Designing a minibinder for an RsiG-like domain-containing protein

The target is an RsiG-like domain-containing protein from an Acidimicrobiales bacterium.

Target sequence: MTPTIDGLLASDILDGIRTRPLQELRELRTSCAGVESDVSMVRRLTQGRLDIVIHEARRRSGDDVAGLLFDLPDILADDANPARTPGARPDVRVGFPGEVGGVLVDRLEAIASPTVLSGVQHLEQGQLDELFGRISDFEQDLSRTRRALHERIDAIQSEIGRRYRDGEASVDAVLGAEGS

Starting binder: MSEEERRRRRRERRERIEISVRELEELVERYERIVESGGSEAPSKLELRIMLKGVSNIRDALEENWDKHSKDIRERIIRSLERLEKALRELLKR

The predicted pose of the binder on its target:
Amino acid sequence: MTPTIDGLLASDILDGIRTRPLQELRELRTSCAGVESDVSMVRRLTQGRLDIVIHEARRRSGDDVAGLLFDLPDILADDANPARTPGARPDVRVGFPGEVGGVLVDRLEAIASPTVLSGVQHLEQGQLDELFGRISDFEQDLSRTRRALHERIDAIQSEIGRRYRDGEASVDAVLGAEGS
Amino acid sequence: MSEEERRRRRRERRERIEISVRELEELVERYERIVESGGSEAPSKLELRIMLKGVSNIRDALEENWDKHSKDIRERIIRSLERLEKALRELLKR
């Protein structure tokens, strides 16, 4: 995906996790979380552009057969939990893209710029099919990357939690802070 | 928010989800019947690919909202998506 992502997704990235200094684990978790945030943002942008292509394809067919499939994700995400009270608070993006996000946005722009999408109704059917495939493949790559980063974050958080439960975190934090 | 309002909202949410899951199960049965009948009522290949994207979107949403849903709802959605995906891919091969 990118050199940064490839590094964080390396199969050996968590080697020695039980013996690594706590500060190193925290830094790795922070790196994974920052990249995951960028990937998630670009994934959402990609999904929005894919929706434009899907809308055009459905307009041409006059067929609404897939409507349920595109409604259900929102229903599953619907906040019916009163403790979280669906707020008047707008959906504000948390932060701006970092370096990874910028690279991924550039790739999305090369696949499906706003200019290309503004002319989607003029594409021949084969061109529309190809555009759908390219955006969909990119979105799938982002989704796999996002899941892999979540797995790494969870593993690191689990190990950090284990150290606190076992009484190792305070000793580890003192010794790790002095390691120069 | 009162405890009674919280209970009412959870009940309404569960009912909405149950209706949608039943609709998904019915869609799966329809597409399995289309496969069995030789595919004459199948939509275009692009529409089939769009439906596969819809399947993927539901999987992602379920994963992202895993803790919000009962084991029964999770398993019914997962099973339905597997069956639907199989039917859609079979129609794409023809």
């Amino acid at each position: 995906m990118t050199p940064t992502i490839d590094g964080l997704l390396a199969s050996d990235i968590l080697d020695g996790i039980r013996t690594r200094p706590l500060q190193e684990l925290r830094e790795l978790r922070t790196s994974c979380a920052g990249v995951e945030s960028d990937v998630s943002m670009v994934r959402r942008l990609t999904q929005g552009r894919l929706d434009i292509v899907i809308h055009e394809a459905r307009r041409r067919s006059g067929d609404d057969v897939a409507g349920l499939l595109f409604d259900l994700p929102d229903i599953l995400a619907d906040d019916a939990n009163p403790a979280r009270t669906p707020g008047a608070r707008p959906d504000v993006r948390v932060g701006f893209p970092g370096e990874v996000g910028g690279v991924l946005v550039d790739r999305l722009e090369a696949i499906a710029s706003p200019t290309v999408l503004s002319g989607v109704q003029h594409l021949e059917q084969g061109q529309l099919d190809e555009l759908f495939g390219r955006i969909s493949d990119f979105e799938q790559d982002l989704s796999r990357t996002r899941r892999a980063l979540h797995e790494r974050i969870d593993a690191i958080q689990s190990e950090i939690g284990r150290r606190y439960r076992d009484g190792e975190a305070s000793v580890d934090a003192v010794l790790g802070a002095e390691g120069s | 928010m009162s405890e009674e309002e919280r209970r009412r909202r959870r009940r309404e949410r569960r009912e909405r989800i149950e209706i949608s899951v039943r609709e998904l199960e019915e869609l799966v049965e329809r597409y399995e019947r289309i496969v069995e009948s030789g595919g004459s009522e199948a939509p275009s290949k692009l529409e089939l690919r769009i439906m596969l994207k819809g399947v993927s979107n539901i999987r992602d949403a379920l994963e992202e909202n895993w803790d919000k849903h009962s084991k029964d709802i999770r398993e019914r959605i997962i099973r339905s998506l597997e069956r639907l995906e199989k039917a859609l891919r079979e129609l794409l091969k023809r």

All structures and outcomes here are computed predictions, and none has been measured in an experiment.

1. Can the binder mutant I58->F, E63->S, K68->N out-bind its parent, the starting design? No, it is predicted to fall short. In the binder's second helix, F58 reaches target L76 but gives up target L69, while N68 loses a hydrogen bond to the backbone of target A77. Binder A61 and N65 also leave target L76, so the ring may be crowding its neighbors.

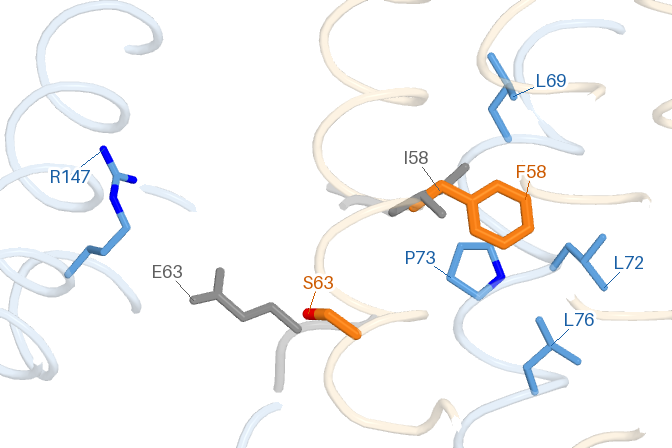
I58->F and E63->S with target L69, L72, P73, L76 and R147, showing old side chains in gray, new ones in orange and target residues in blue. The close-ups each come from a single predicted structure, whose polar contacts are dashed; the text counts only contacts that most of the models share.

2. Does P43->I, E64->Y bind more tightly or more loosely than the parent? Neither; predicted binding is about the same, and the parent stays. Neither new side chain makes a lasting contact, and E64's salt bridge to target R146 disappears, suggesting that it is dispensable.

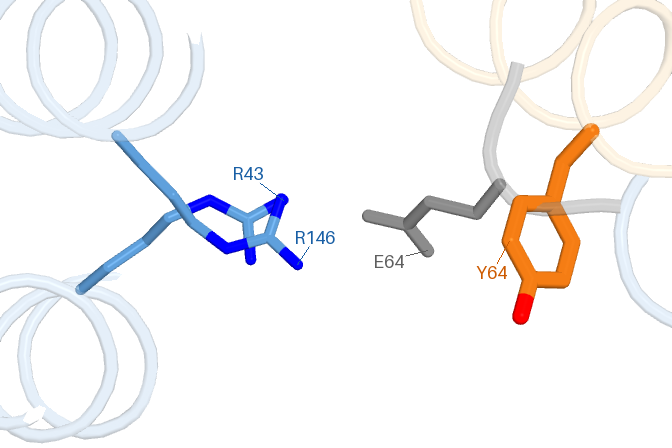
E64->Y with target R43 and R146.

3. Does R16->Y, R49->M, N65->I gain or lose affinity? It loses predicted affinity. Y16 rests on target I75, M49 still meets target F132, and I65 keeps target L76 and A77. However, position 49 loses its charge and binder K68 loses its backbone hydrogen bond to target A77; either could contribute.

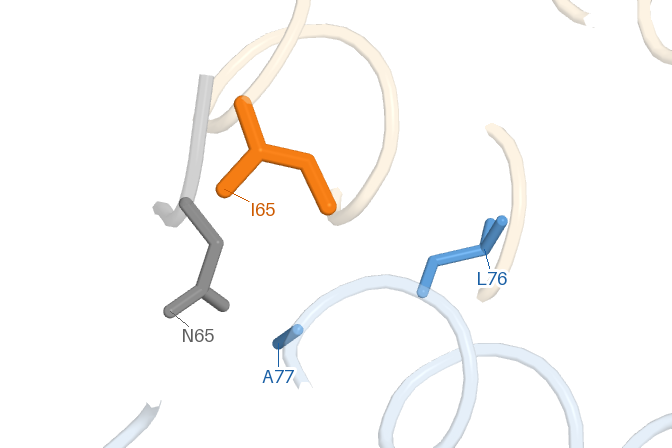
N65->I with target L76 and A77.

4. Can I order R6->Q, R16->E, I50->L without losing binding? Yes, binding is expected to hold steady, though the parent is retained. The new leucine keeps isoleucine's contacts with target I54, F70 and F132 and adds target A57 and R58. This hydrophobic patch appears to accept either similarly sized side chain.

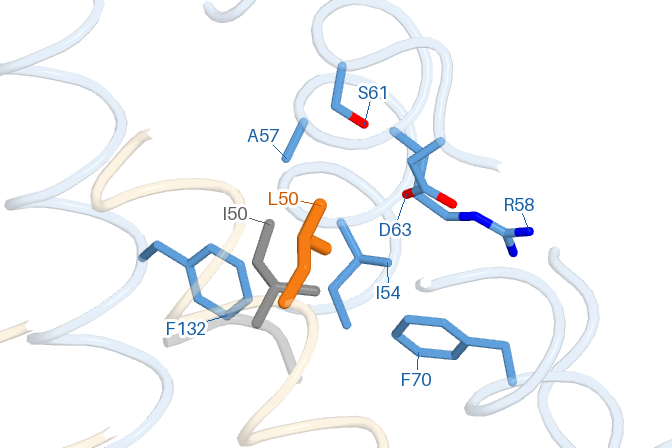
I50->L with target I54, A57, R58, F70 and F132.

5. Is affinity gained or lost with M1->I, S20->V? Neither; computed affinity is essentially unchanged, so neither substitution is kept. Position 1 has no stable partner. V20 settles against target L72 and I75, which serine only grazes, but the closer contact brings no evident benefit.

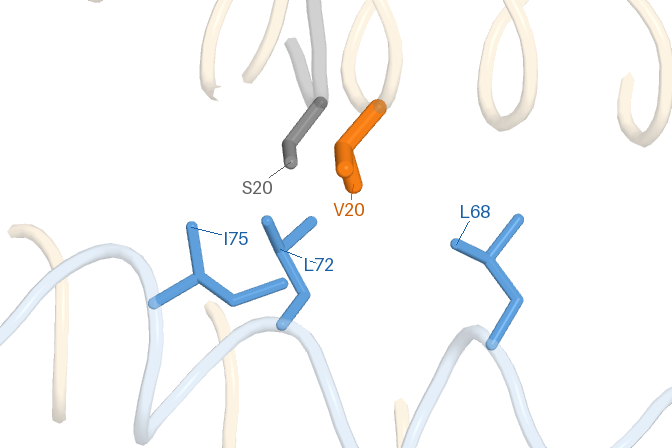
S20->V with target L68, L72 and I75.

6. Does E23->L, R49->K improve affinity? No, predicted affinity drops. L23 still lies against target L68, and K49 keeps target F132 while adding a salt bridge to target D129. These contacts do not explain the loss.

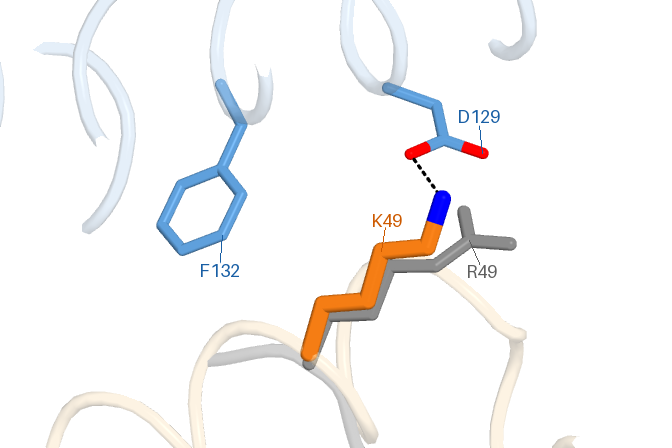
R49->K with target D129 and F132.

7. Can N57->Q, A61->V out-bind the parent? Yes, it is predicted to, and it becomes the new parent. The longer Q57 lies against target F70, which asparagine only brushes. V61 keeps target P73 and L76 and adds target A77. Either larger side chain could be filling spare room.

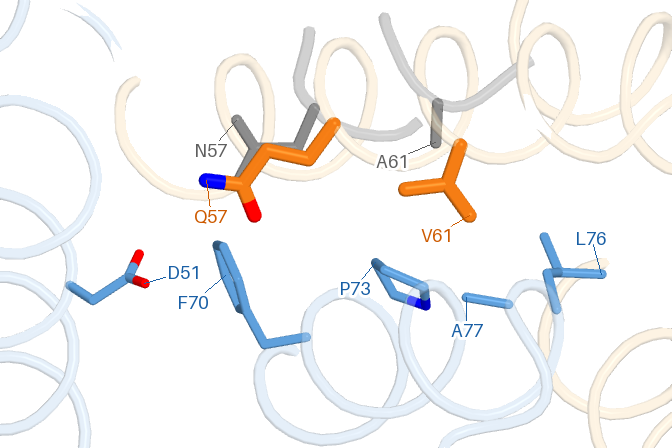
A61->V and N57->Q with target F70, P73, L76 and A77.

8. Does K53->Y bind more tightly or more loosely? More tightly, by prediction, and it is carried forward. Lysine touches target L50 and forms a salt bridge with target E139. Tyrosine gives up the charge but keeps both neighbors and adds target I54 and F70. Covering this hydrophobic surface with a ring is probably worth more than the ion pair. Binder Q57 also shifts from target F70 to a hydrogen bond with target Q47.

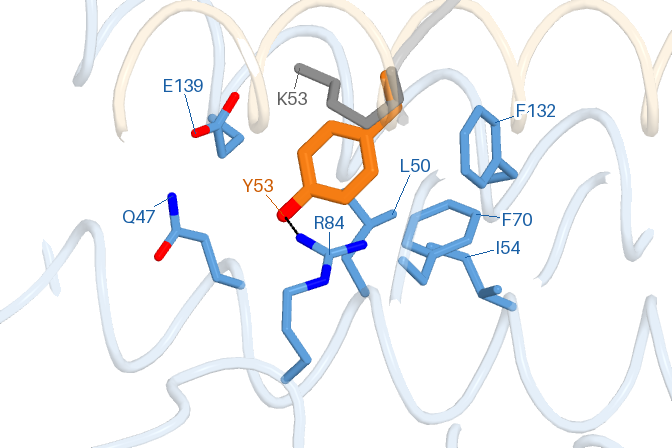
K53->Y with target Q47, L50, I54, F70 and E139.

9. Does R16->S, Q57->H, E64->Q gain or lose affinity against this parent? It loses modelled affinity. S16 largely withdraws from target I75, H57 trades the hydrogen bond to target Q47 for contact with target P73, and Q64 loses the salt bridge to target R146. That bridge seems dispensable in mutant 2, which tentatively points to the other substitutions.

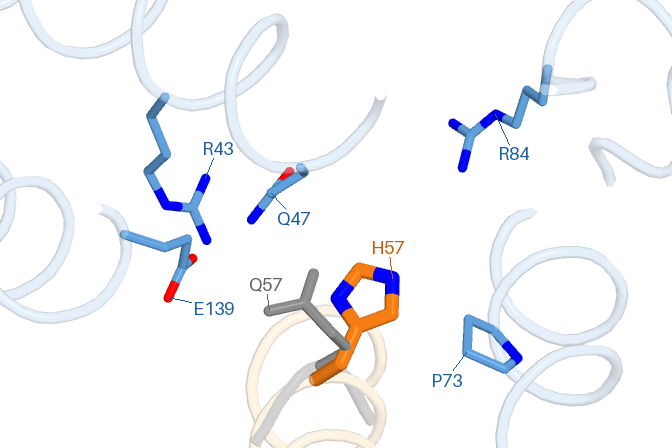
Q57->H with target Q47, P73 and E139.

10. Can I order Y31->F, V55->I, I58->V without worrying about binding? Yes, binding is predicted to improve, and all three enter the parent. I55 now reaches target L69, the smaller V58 retains target L69, L72 and P73, and F31 only skims target V65. Binder L24 also gains target L68 and L72, and binder R30 forms a salt bridge with target D63. Redistributing bulk may seat the helices better, though no single substitution can take the credit.

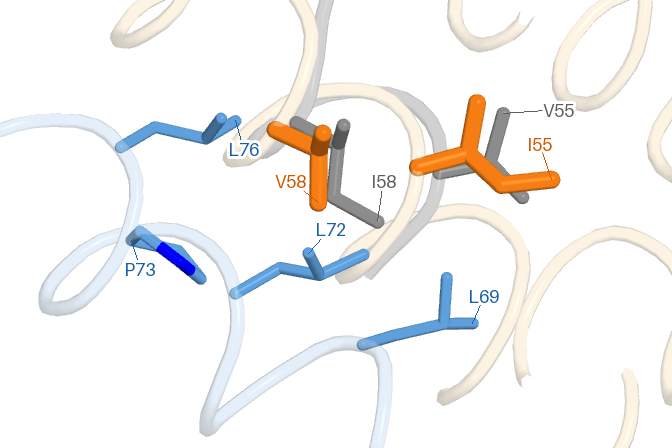
I58->V and V55->I with target L69, L72, P73 and L76.

11. Is affinity gained or lost with L24->I? It is predicted to be lost. From the first helix, leucine spans target L68 and L72, whereas isoleucine holds only L68. The two are equal in size, so branching nearer the backbone probably gives the poorer reach.

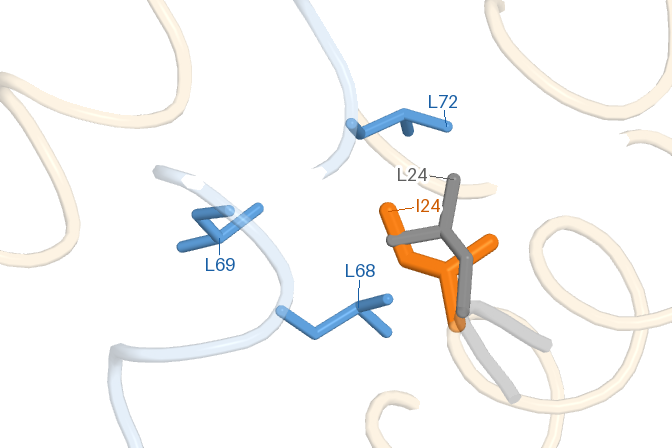
L24->I with target L68, L69 and L72.

12. Does L46->F, Y53->F improve affinity? No, computed affinity drops sharply. Both positions keep their partners, although binder L24 loses target L72 and binder M51 loses target V65. F46 may be too bulky between target A57, L128, D129 and F132, or the tyrosine hydroxyl may matter beside target E139. This mutant cannot separate the two.

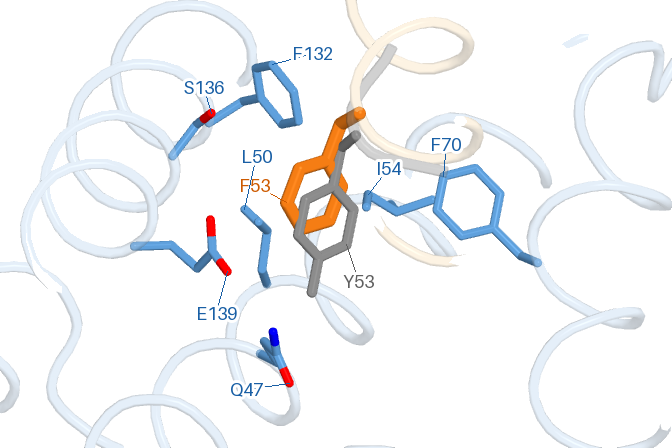
Y53->F with target L50, I54, F70 and E139.

13. Can E47->S, D60->E out-bind the parent? No, the prediction is a tie, and the parent stays. S47 loses the hydrogen bond to target S61, while the longer E60 keeps a salt bridge with target R43 and adds one with target R146. The effects may cancel, or both may be small.

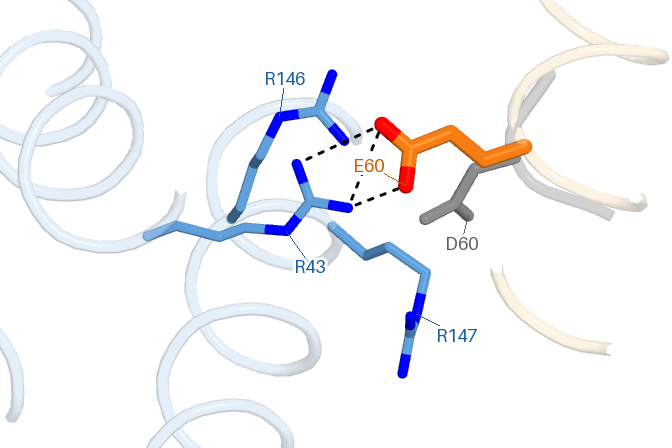
D60->E with target R43, R146 and R147.

14. Does Y53->W, Q57->L, V58->I bind more tightly or more loosely? Far more loosely, according to the prediction. W53 keeps tyrosine's partners and hydrogen-bonds to target E139, L57 meets target P73, and I58 keeps valine's contacts. Yet binder L24 leaves target L68 and L72, hinting that extra bulk on the second helix displaces the first.

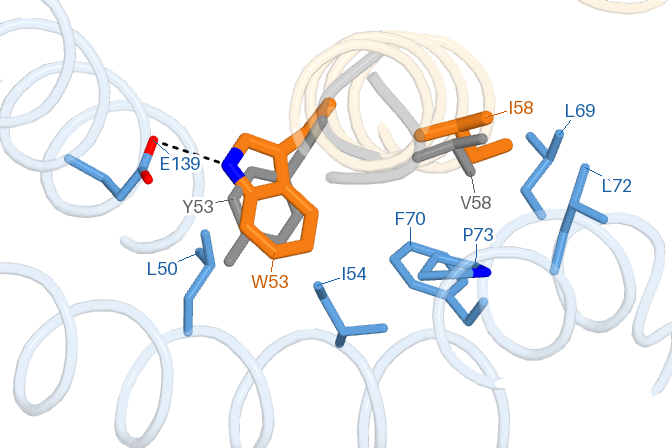
Y53->W and V58->I with target L50, I54, L69, F70, L72, P73 and E139.

15. Does R30->I, I50->W, E63->W gain or lose affinity? It loses a great deal of predicted affinity. I30 gives up the salt bridge to target D63, and W50 meets target A57 and F132 but abandons target I54 and F70. Binder position 63 still has no stable contact. Tryptophan probably overfills a site that accepts isoleucine or leucine, though the lost bridge may also count.

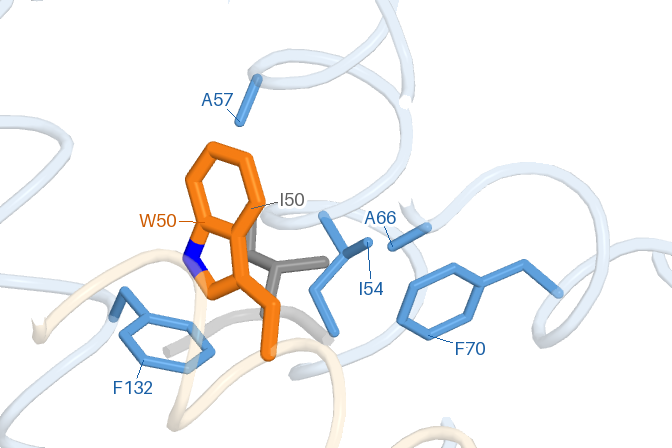
I50->W with target I54, A57, F70 and F132.

16. Can I order V61->A without losing binding? Yes, binding is expected to hold steady, and the parent keeps valine. Alanine retains target P73 and L76 but releases target A77, while binder N65 regains target L76. This hints that Q57 matters more in mutant 7, although the surrounding residues have since changed.

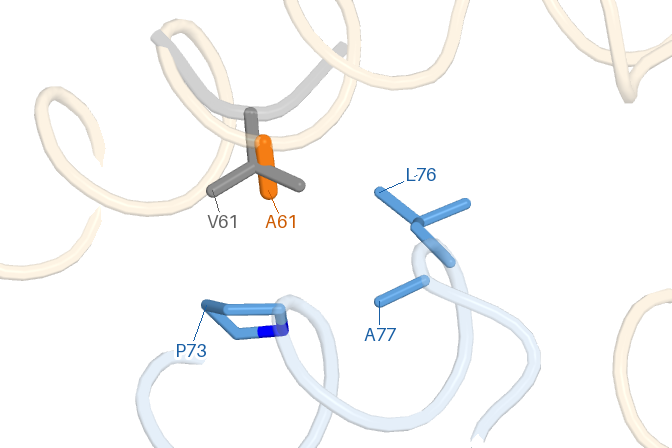
V61->A with target P73, L76 and A77.

17. Does R49->V improve affinity? No, predicted affinity falls steeply. Valine still touches target F132, but binder P43 and M51 both lose target V65. Methionine and lysine also appear here in poorer mutants, so arginine's length and flat, charged tip may suit the surface by target F132 and D129. The contacts alone do not explain so large a loss.

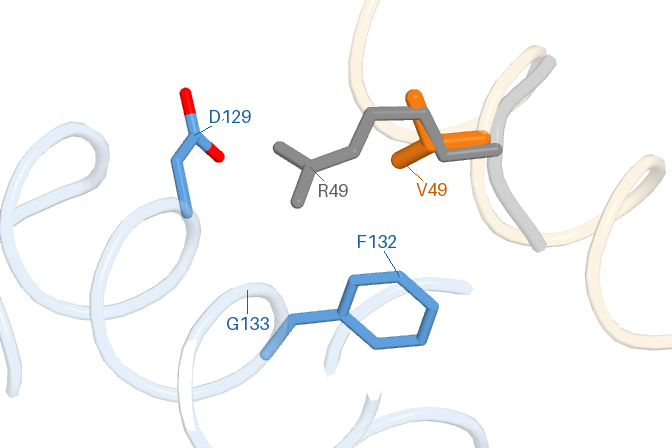
R49->V with target D129, F132 and G133.

The best design is mutant 10, which carries Y31->F, K53->Y, V55->I, N57->Q, I58->V and A61->V. It is predicted to bind far better than the starting design, with a confidently modelled interface.

Final binder: MSEEERRRRRRERRERIEISVRELEELVERFERIVESGGSEAPSKLELRIMLYGISQVRDVLEENWDKHSKDIRERIIRSLERLEKALRELLKR

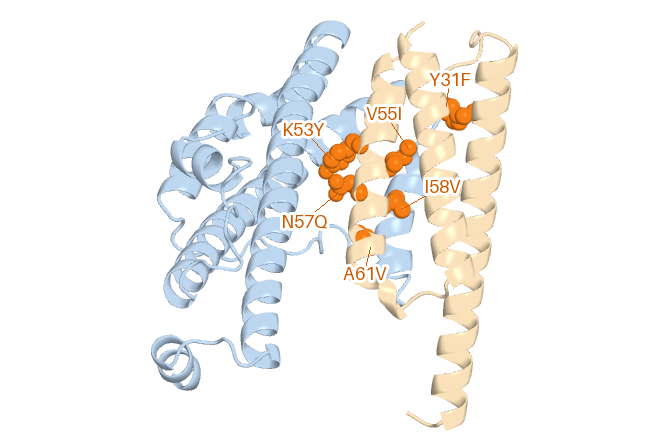
The final complex, with the target in pale blue, the binder in pale orange and side chains that differ from the start as orange spheres.

The predictions favor a closely fitted hydrophobic face on the binder's second helix. At one end, L46, isoleucine or leucine at 50, and Y53 cover the patch around target I54, F70 and F132, with R49 alongside. Further on, M51, I55, V58 and valine or alanine at 61 follow the target from V65 to L76, supported by L24 from the binder's first helix. Single substitutions give the clearest support to Y53, R49 and L24; the case for Q57, I55 and V58 rests on combined changes.

Among the binder's polar residues, R30 and K68 may be worth keeping for their bonds to target D63 and A77, while positions 47, 60 and 64 appear more tolerant. The predictions disfavor replacing R49 or changing the branching at 24. They also disfavor mutants carrying bulkier residues at 46, 50 or 58, or other rings at 53, though those changes are never tried alone. On this target, side-chain fit appears to matter more than added contact.